Designing an antibody against a DUF1090 domain-containing protein

The target is a DUF1090 domain-containing protein from Betaproteobacteria: MKRSVWCLSAVLSVMALPAWADNPACQYRAAEIQNQINYARQHGNVHRERGLERALANVQMHCRDADLLRDVQEDIREQEEDIQERLDEIAEKRAEGRQDKVEKLEKKLERDRAKLEQLQDELKELQALGAQ

The starting antibody Fv, numbered sequentially along each chain, is: VH: EVQLVESGGGLVQPGGSLRLSCAASGFTYNYAYMHWVRQSPGKGLEWVARISTYSGSTRYADSVKGRFTISADTSKNTAYLQMNSLRAEDTAIYYCSRQPVFSSSFLLYWGQGTLVTVSS VL: DIQMTQSPILLSASVGDRVTITCRASQDISKKLAWYQQRTNGSPRLLIYSASSLESGVPSRFSGSRSGTDFTLTISSLQPEDIADYYCQQSLMYPYTFGAGTKVEIK

Co-folded model of the target and the binder:
């Protein structure tokens, strides 16, 4: 196997939360709210700044990585089920000779697969942040 | 100061190459999706490419696949768009935009744009 | 690709008017729709995300709504500073796609 350590070196340069932080994906979310607070402050938007400070406190109090993971994994499972149902529909309509319906269903299947791919990307990003 | 600054645009002949840069500064936690979106009178706003600055995963519009490469250097907080085999229809203002990870939908931070003109 | 059909292309109205801009997706995109404002010589600015959620710092006269694949941006009382181009954008799947835009101007 020729996987090199170079693929990982880009990660080490980030001014980031510690890899062992409690709920690291939630801490990323909190850091993004802090970015938005800083942006609002530099533009003098006191009203937005206050709202964002409340949102930050809520995330710090309530966000858990386990919930984020469970939610995306449930979404993936549901999407896989939807894809199987679509495949079954396509097989049924093909057996009935309804090529017009098969073509419409195949377009929907294309969308279903694209959505699954996006959800799988989201899971990879949660896992890369250290979510467990 | 939280900002995105694009650079590297200019005039180039068809078939030529150009590399755009998007420098991000002032962000807490540099992990994000970074996007390129271009705008032209003929086609309006058109999404071009996206990279995760952590995992390195990429996506491209069909119109640029095989010709454009998006990349990122996290040590410099900079995303790049390498544009090869340029065509007249690639003429546009190129914006970079930052999307937080786990945001399912929106391009929140935008740079000022850099103009690319592809002409003989 | 998901096509986003935006109308009208040009909207002329008076200060104080209620104006609406419509965007129709070529297929179901759930609530994965954003609205952007772009002033002359400016960059796009997020107004609405998730079809109806108002971005912080955006005036409350802006609102978004969804009915199936039809999405509407409403400005309840048009102001001079609302002169801009407006775009919808879907993010259900790549490639993300934008509407063609609506230019809003004051009569």
């Amino acid at each position: 196997m020729k996987r090199s350590v170079w693929c990982l070196s880009a990660v080490l340069s980030v001014m980031a939360l510690p890899a062992w932080a409690d709920n690291p994906a939630c801490q990323y979310r909190a850091a993004e709210i802090q970015n938005q607070i800083n942006y609002a402050r530099q533009h003098g938007n006191v009203h937005r700044e206050r709202g964002l400070e409340r949102a930050l406190a809520n995330v710090q109090m309530h966000c858990r990585d386990a919930d984020l993971l469970r939610d995306v994994q449930e979404d993936i499972r549901e999407q896989e089920e939807d894809i199987q149902e679509r495949l079954d529909e396509i097989a049924e309509k093909r057996a009935e000779g309804r090529q017009d319906k098969v073509e419409k269903l195949e377009k929907k299947l294309e969308r279903d697969r694209a959505k699954l791919e996006q959800l799988q990307d989201e899971l990879k990003e949660l896992q890369a942040l250290g979510a467990q | 100061e939280v900002q995105l600054v694009e650079s590297g645009g200019g005039l180039v002949q068809p078939g030529g190459s150009l590399r755009l840069s998007c420098a991000a500064s002032g962000f807490t936690y540099n992990y994000a999706y970074m996007h390129w979106v271009r705008q032209s009178p003929g086609k309006g706003l058109e999404w071009v490419a996206r990279i995760s600055t952590y995992s390195g995963s990429t996506r491209y519009a069909d119109s640029v696949k095989g010709r454009f490469t998006i990349s990122a250097d996290t040590s410099k907080n900079t995303a790049y768009l390498q544009m090869n085999s340029l065509r007249a229809e690639d003429t546009a203002i190129y914006y970079c935009s930052r999307q937080p990870v786990f945001s399912s939908s929106f391009l929140l931070y935008w740079g000022q744009g850099t103009l690319v003109t592809v002409s003989s | 690709d998901i096509q986003m059909t935006q109308s009208p292309i040009l909207l002329s109205a008076s200060v104080g008017d209620r104006v609406t801009i419509t965007c129709r997706a070529s297929q179901d995109i759930s609530k994965k729709l954003a609205w952007y404002q772009q002033r002359t010589n400016g960059s796009p600015r997020l107004l609405i995300y998730s079809a109806s959620s108002l971005e912080s710092g955006v005036p409350s006269r802006f609102s978004g709504s969804r009915s199936g694949t039809d999405f509407t941006l409403t400005i309840s009382s048009l102001q001079p500073e609302d002169i801009a181009d407006y775009y919808c954008q879907q993010s259900l799947m790549y490639p993300y796609t934008f509407g063609a835009g609506t230019k809003v101007e004051i009569k």

All structures and binding outcomes here come from a model, and none has been measured.

How does a design with the heavy-chain swaps Y31K, S52E and Y109N compare with the starting antibody?

Prediction: It scores far below the start, which remains the parent sequence, the best design so far. Originally, heavy-chain Y31 and S52 hydrogen-bond to target E125, and heavy-chain Y109 to target E32. The new design has no reliable pose. Placing a glutamate beside target E125 may cause repulsion, but the three effects cannot be separated.

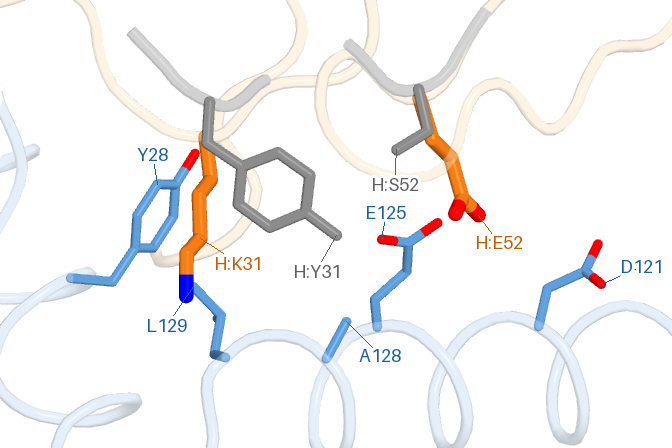
Heavy-chain Y31K and S52E are overlaid on the parent pose, with old side chains gray, new ones orange and target residues, including Y28 and E125, blue. Each close-up shows one of several predicted models, with close polar atoms joined by dashes; a bond that most other predictions lack is treated as absent in the text.

What happens with heavy-chain F27W, Y31H and Y54R?

Prediction: This design ranks lower than the parent sequence. The three original rings rest against the target: heavy-chain F27 on N35, Y31 on Y28, E125 and L129, and Y54 on A128. Changing their size or polarity may spoil that fit, although the new contacts are too uncertain to describe.

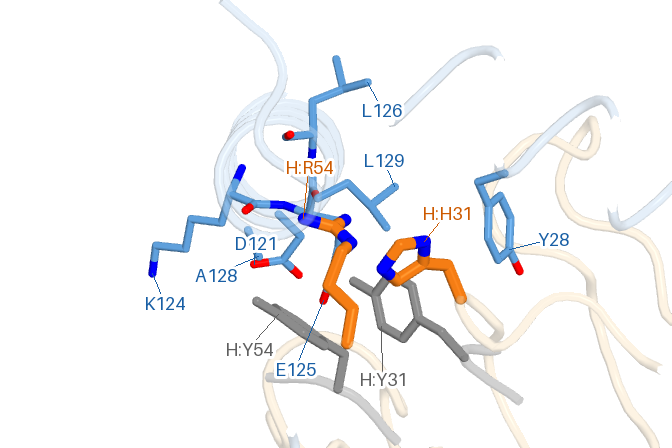
Heavy-chain Y54R and Y31H are overlaid on the parent pose near target Y28, E125 and A128.

How do heavy-chain Y31F and R98Q fare alongside light-chain Q27Y?

Prediction: Together they score below the parent sequence. Phenylalanine lacks the hydroxyl that heavy-chain Y31 can offer target E125, and the light-chain swap replaces a glutamine hydrogen-bonded to target R111. Heavy-chain R98 only grazes target E32 and N35. Lost polar contacts are a possible cause, with no dependable pose to confirm it.

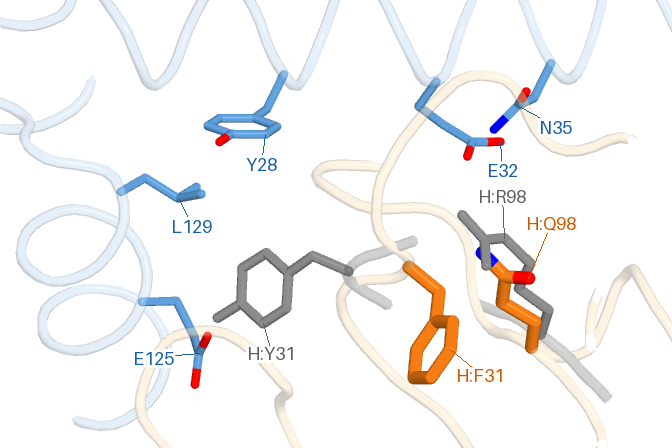
Heavy-chain Y31F and R98Q appear with target Y28, E32, N35 and E125.

Where does a design with heavy-chain S52M and Y109E rank?

Prediction: It ranks far lower than the parent sequence, and its placement is uncertain. Methionine lacks the hydroxyl that links heavy-chain S52 to target E125. The other swap removes a ring lying against target E32 and Y39 and may set two negative charges side by side. Either change could be responsible.

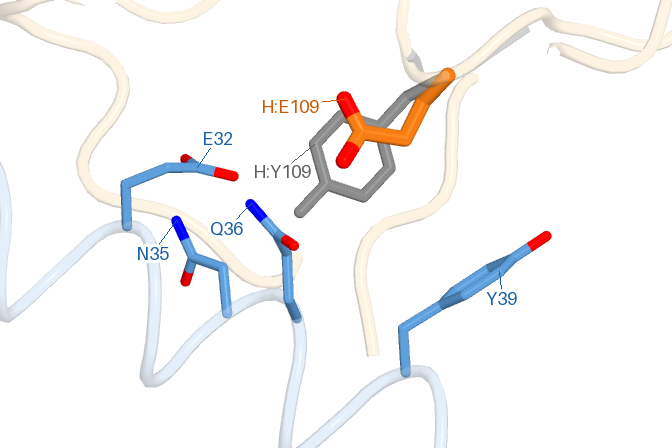
Heavy-chain Y109E is overlaid on the parent pose beside target E32 and Y39.

What does heavy-chain F102R do alone?

Prediction: The design scores far below the parent sequence. Heavy-chain F102, in CDR-H3, nestles among target Y28, E125, L126 and L129. No trustworthy pose emerges with arginine, but this largely hydrophobic patch probably offers too little compensation for burying a charge.

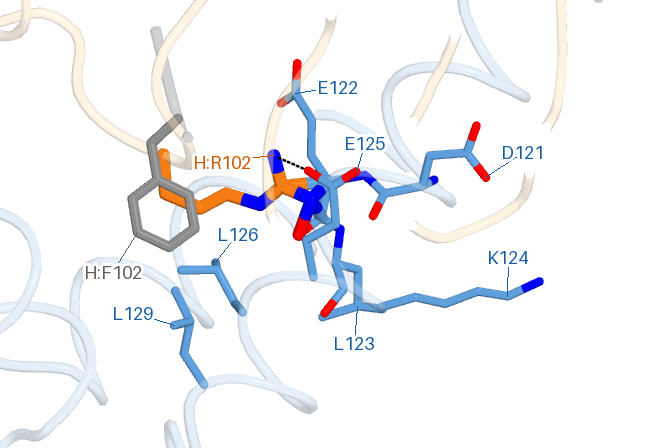
Heavy-chain F102R is shown with target E122, E125, L126 and L129.

What follows from combining heavy-chain N30E, S55R and F102N?

Prediction: The combination ranks far lower than the parent sequence and cannot be placed reliably. Beforehand, heavy-chain N30 makes no lasting contact, while heavy-chain S55 hydrogen-bonds to target E125. Losing the heavy-chain F102 ring to another polar residue is a plausible cause, though this design does not isolate it.

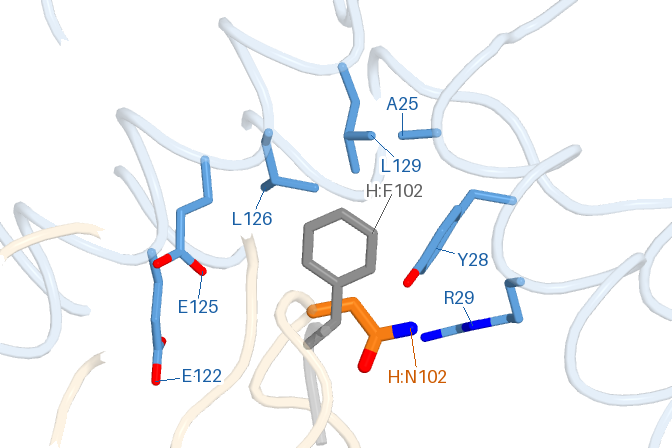
Heavy-chain F102N is drawn among target Y28, L126 and L129.

How does heavy-chain Y54S fare by itself?

Prediction: It scores above the parent sequence and is carried forward. The CDR-H2 tyrosine leans on target A128, whereas serine hydrogen-bonds to target E125 and touches L129. Light-chain L92 also gains contact with target A114. The shorter side chain seems to put its hydroxyl where the glutamate can use it.

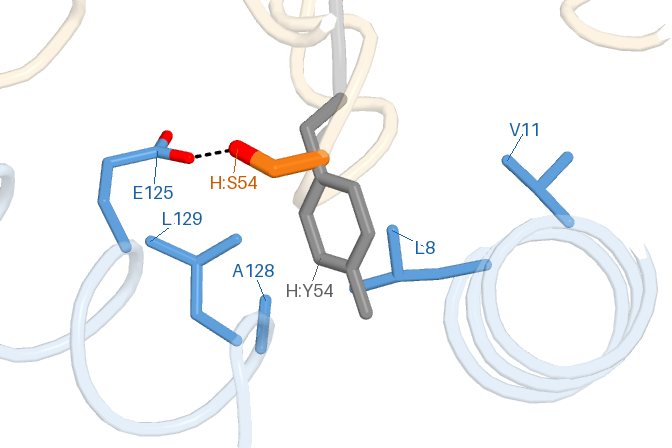
Heavy-chain Y54S appears beside target E125, A128 and L129.

What is the effect of heavy-chain Y29S and Y31K with light-chain L92F?

Prediction: The design ranks lower than the updated parent sequence. Heavy-chain Y29 lies against target L17, Y28 and A31, while serine only brushes the surface. Heavy-chain K31 still touches target Y28 and L129, but both it and heavy-chain V101 lose backbone hydrogen bonds to target Y28. Light-chain F92 keeps the backbone bond to target Q118 but gives up packing against R111 and A114. A looser fit in either region could explain the drop.

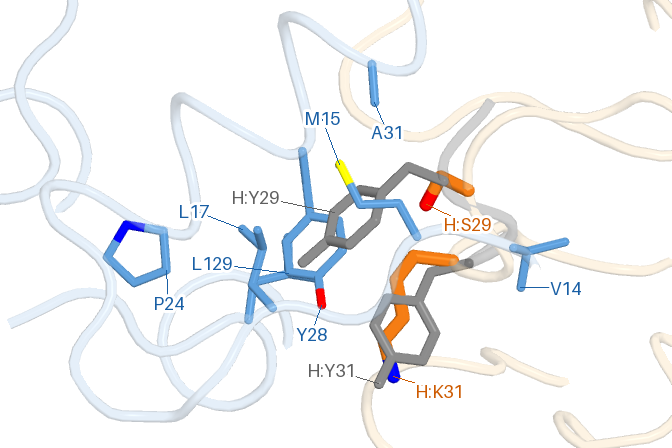
Heavy-chain Y29S and Y31K are shown near target L17, Y28, A31 and L129.

What if heavy-chain Y29S is paired with heavy-chain L108F?

Prediction: The pair scores far above the parent sequence, and both swaps are kept. Heavy-chain S29 touches just target Y28, a smaller footprint than the tyrosine's. In CDR-H3, heavy-chain F108 settles against target Y39, which leucine scarcely reaches. Light-chain L92 gains contact with target K115, although hydrogen bonds to target E32 and Q118 are lost elsewhere. Aromatic packing and reduced bulk in CDR-H1 may each help, but neither swap can take sole credit.

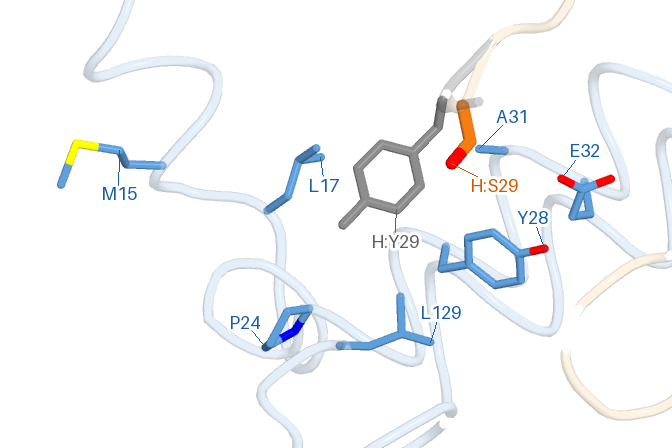
Heavy-chain Y29S is drawn with target L17, Y28 and A31.

Does heavy-chain T28S change the ranking?

Prediction: The design ranks about level with the parent sequence, so threonine stays. Serine preserves both the backbone and side-chain hydrogen bonds to target N35, while a bond to the backbone of target A31 gives way to packing. The threonine methyl group appears dispensable.

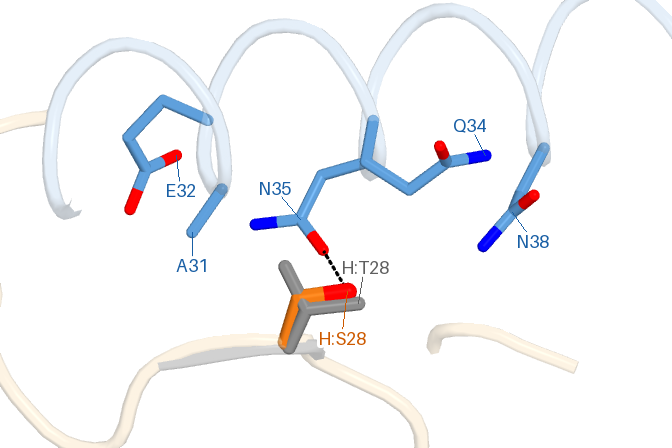
Heavy-chain T28S appears next to target A31 and N35.

Where does heavy-chain F108I leave the design?

Prediction: It scores about the same as the parent sequence, and the swap is not adopted. Phenylalanine contacts target Y39, whereas isoleucine has no consistent partner. The contacts do not explain the tie, which cautions against attributing the earlier gain to ring packing alone.

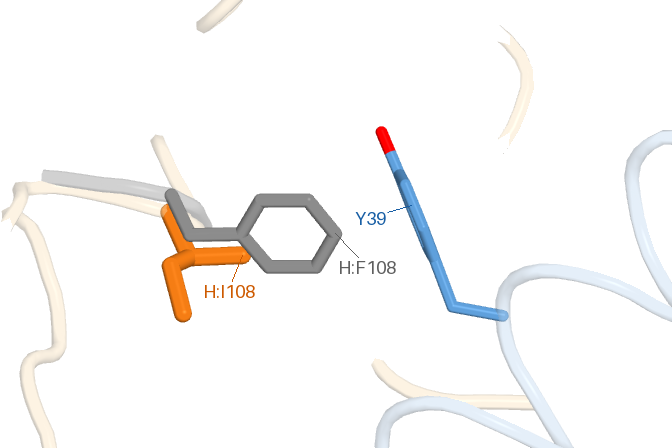
Heavy-chain F108I is shown with target Y39.

How do heavy-chain T28I and S55V perform with light-chain K32Y?

Prediction: This design ranks higher and becomes the parent sequence. Heavy-chain I28 gives up threonine's side-chain hydrogen bonds, keeps the backbone bond to target N35 and packs against target A31 and Q34. Heavy-chain V55 trades serine's bond to target E125 for packing and still touches target K124. Light-chain Y32 lies against target K115 and Q118, where lysine only skims Q118. Light-chain Q27 and S56 also gain hydrogen bonds to target E110 and R48, respectively. Even polar helix residues offer carbon surfaces to cover, which may explain the joint gain.

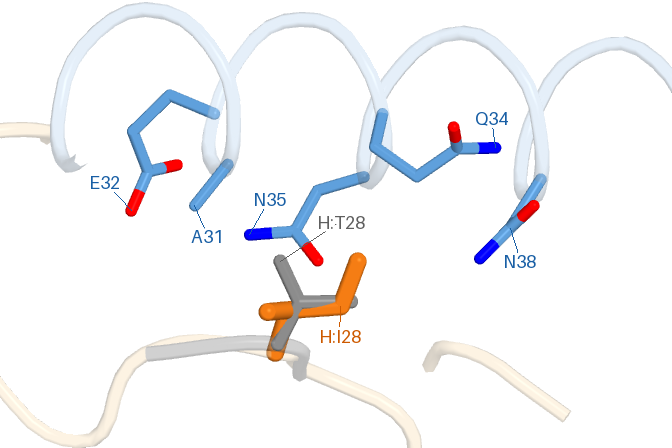
Heavy-chain T28I is drawn beside target A31, Q34 and N35.

What comes of heavy-chain I28L and V55L?

Prediction: The design scores below the parent sequence. Both leucines keep their predecessors' target partners, so the local contacts give no explanation. Elsewhere, heavy-chain R98 loses a salt bridge to target E32, heavy-chain F108 leaves target Q36, and the heavy-chain Y109 hydrogen bond moves from target Q36 to E32. Leucine branches farther from the backbone than isoleucine or valine, which might shift the overall fit.

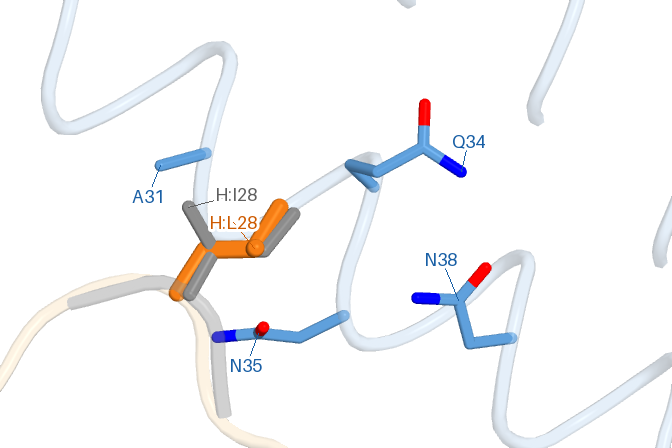
Heavy-chain I28L appears with target A31, Q34 and N35.

How does a design with heavy-chain S54K and V101W plus light-chain S56Y compare?

Prediction: It ranks lower than the parent sequence. Heavy-chain K54 exchanges the hydrogen bond to target E125 for contact with A128 and L129. Heavy-chain W101 extends to target L126 and L129 but loses the backbone bond to Y28. Light-chain Y56 stays on target R48 and adds G51 and L52. The extra packing apparently fails to make up for the lost hydrogen bonds.

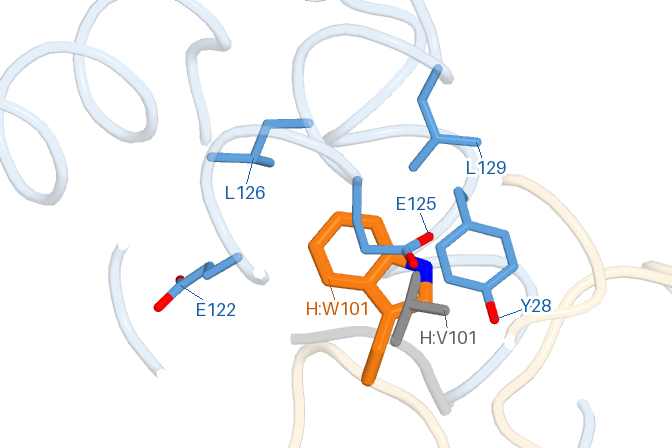
Heavy-chain V101W is shown among target Y28, E125, L126 and L129.

What is the effect of heavy-chain F108P?

Prediction: With proline, the design scores far below the parent sequence. Packing against target Q36 and Y39 disappears, and neighbouring heavy-chain Y109 loses its hold on the same two residues. Since isoleucine is tolerated here without steady contact, the likelier problem is that proline constrains the backbone and distorts the loop.

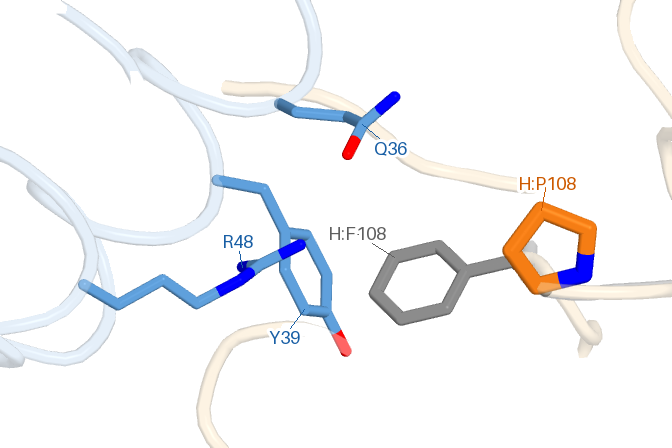
Heavy-chain F108P is drawn near target Q36 and Y39.

The best design overall carries heavy-chain T28I, Y29S, Y54S, S55V and L108F with light-chain K32Y. It ranks far higher than the start, and its interface is predicted with confidence.

Its sequence is: VH: EVQLVESGGGLVQPGGSLRLSCAASGFISNYAYMHWVRQSPGKGLEWVARISTSVGSTRYADSVKGRFTISADTSKNTAYLQMNSLRAEDTAIYYCSRQPVFSSSFLFYWGQGTLVTVSS VL: DIQMTQSPILLSASVGDRVTITCRASQDISKYLAWYQQRTNGSPRLLIYSASSLESGVPSRFSGSRSGTDFTLTISSLQPEDIADYYCQQSLMYPYTFGAGTKVEIK

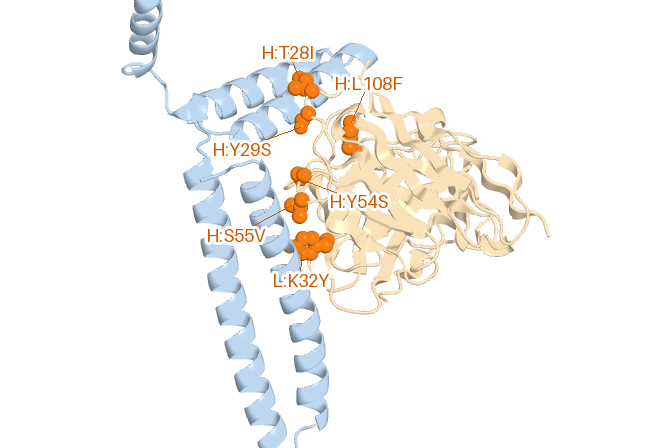
The whole final complex shows the target in pale blue and the antibody in pale orange, with side chains that differ from the start as orange spheres.

Against this target, the predictions favor a hydrophobic centre bordered by hydrogen bonds. Heavy-chain F102 supplies a nonpolar ring for target Y28, L126 and L129, while heavy-chain Y31 and V101 hold target Y28 through packing and backbone bonds. Target E125 is best served by hydroxyls, from heavy-chain Y33 and the small S52 and S54.

Around that centre, the favored design has beta-branched nonpolar residues at heavy-chain 28 and 55, serine at heavy-chain 29 and tyrosine at light-chain 32, although each is supported only in combination. Heavy-chain F108 and Y109 cover target Q36 and Y39, with isoleucine also tolerated at heavy-chain 108. Complementary charges complete the modelled interface: heavy-chain R59 and R98 pair with target E117 and E32, and light-chain D28 and E55 with target R111 and R48.

The predictions most clearly disfavor arginine at heavy-chain 102 and proline at heavy-chain 108. Evidence from combined swaps also argues against replacing heavy-chain Y31 or Y109, enlarging heavy-chain V101, or crowding target E125 with long or charged side chains at heavy-chain 52, 54 and 55.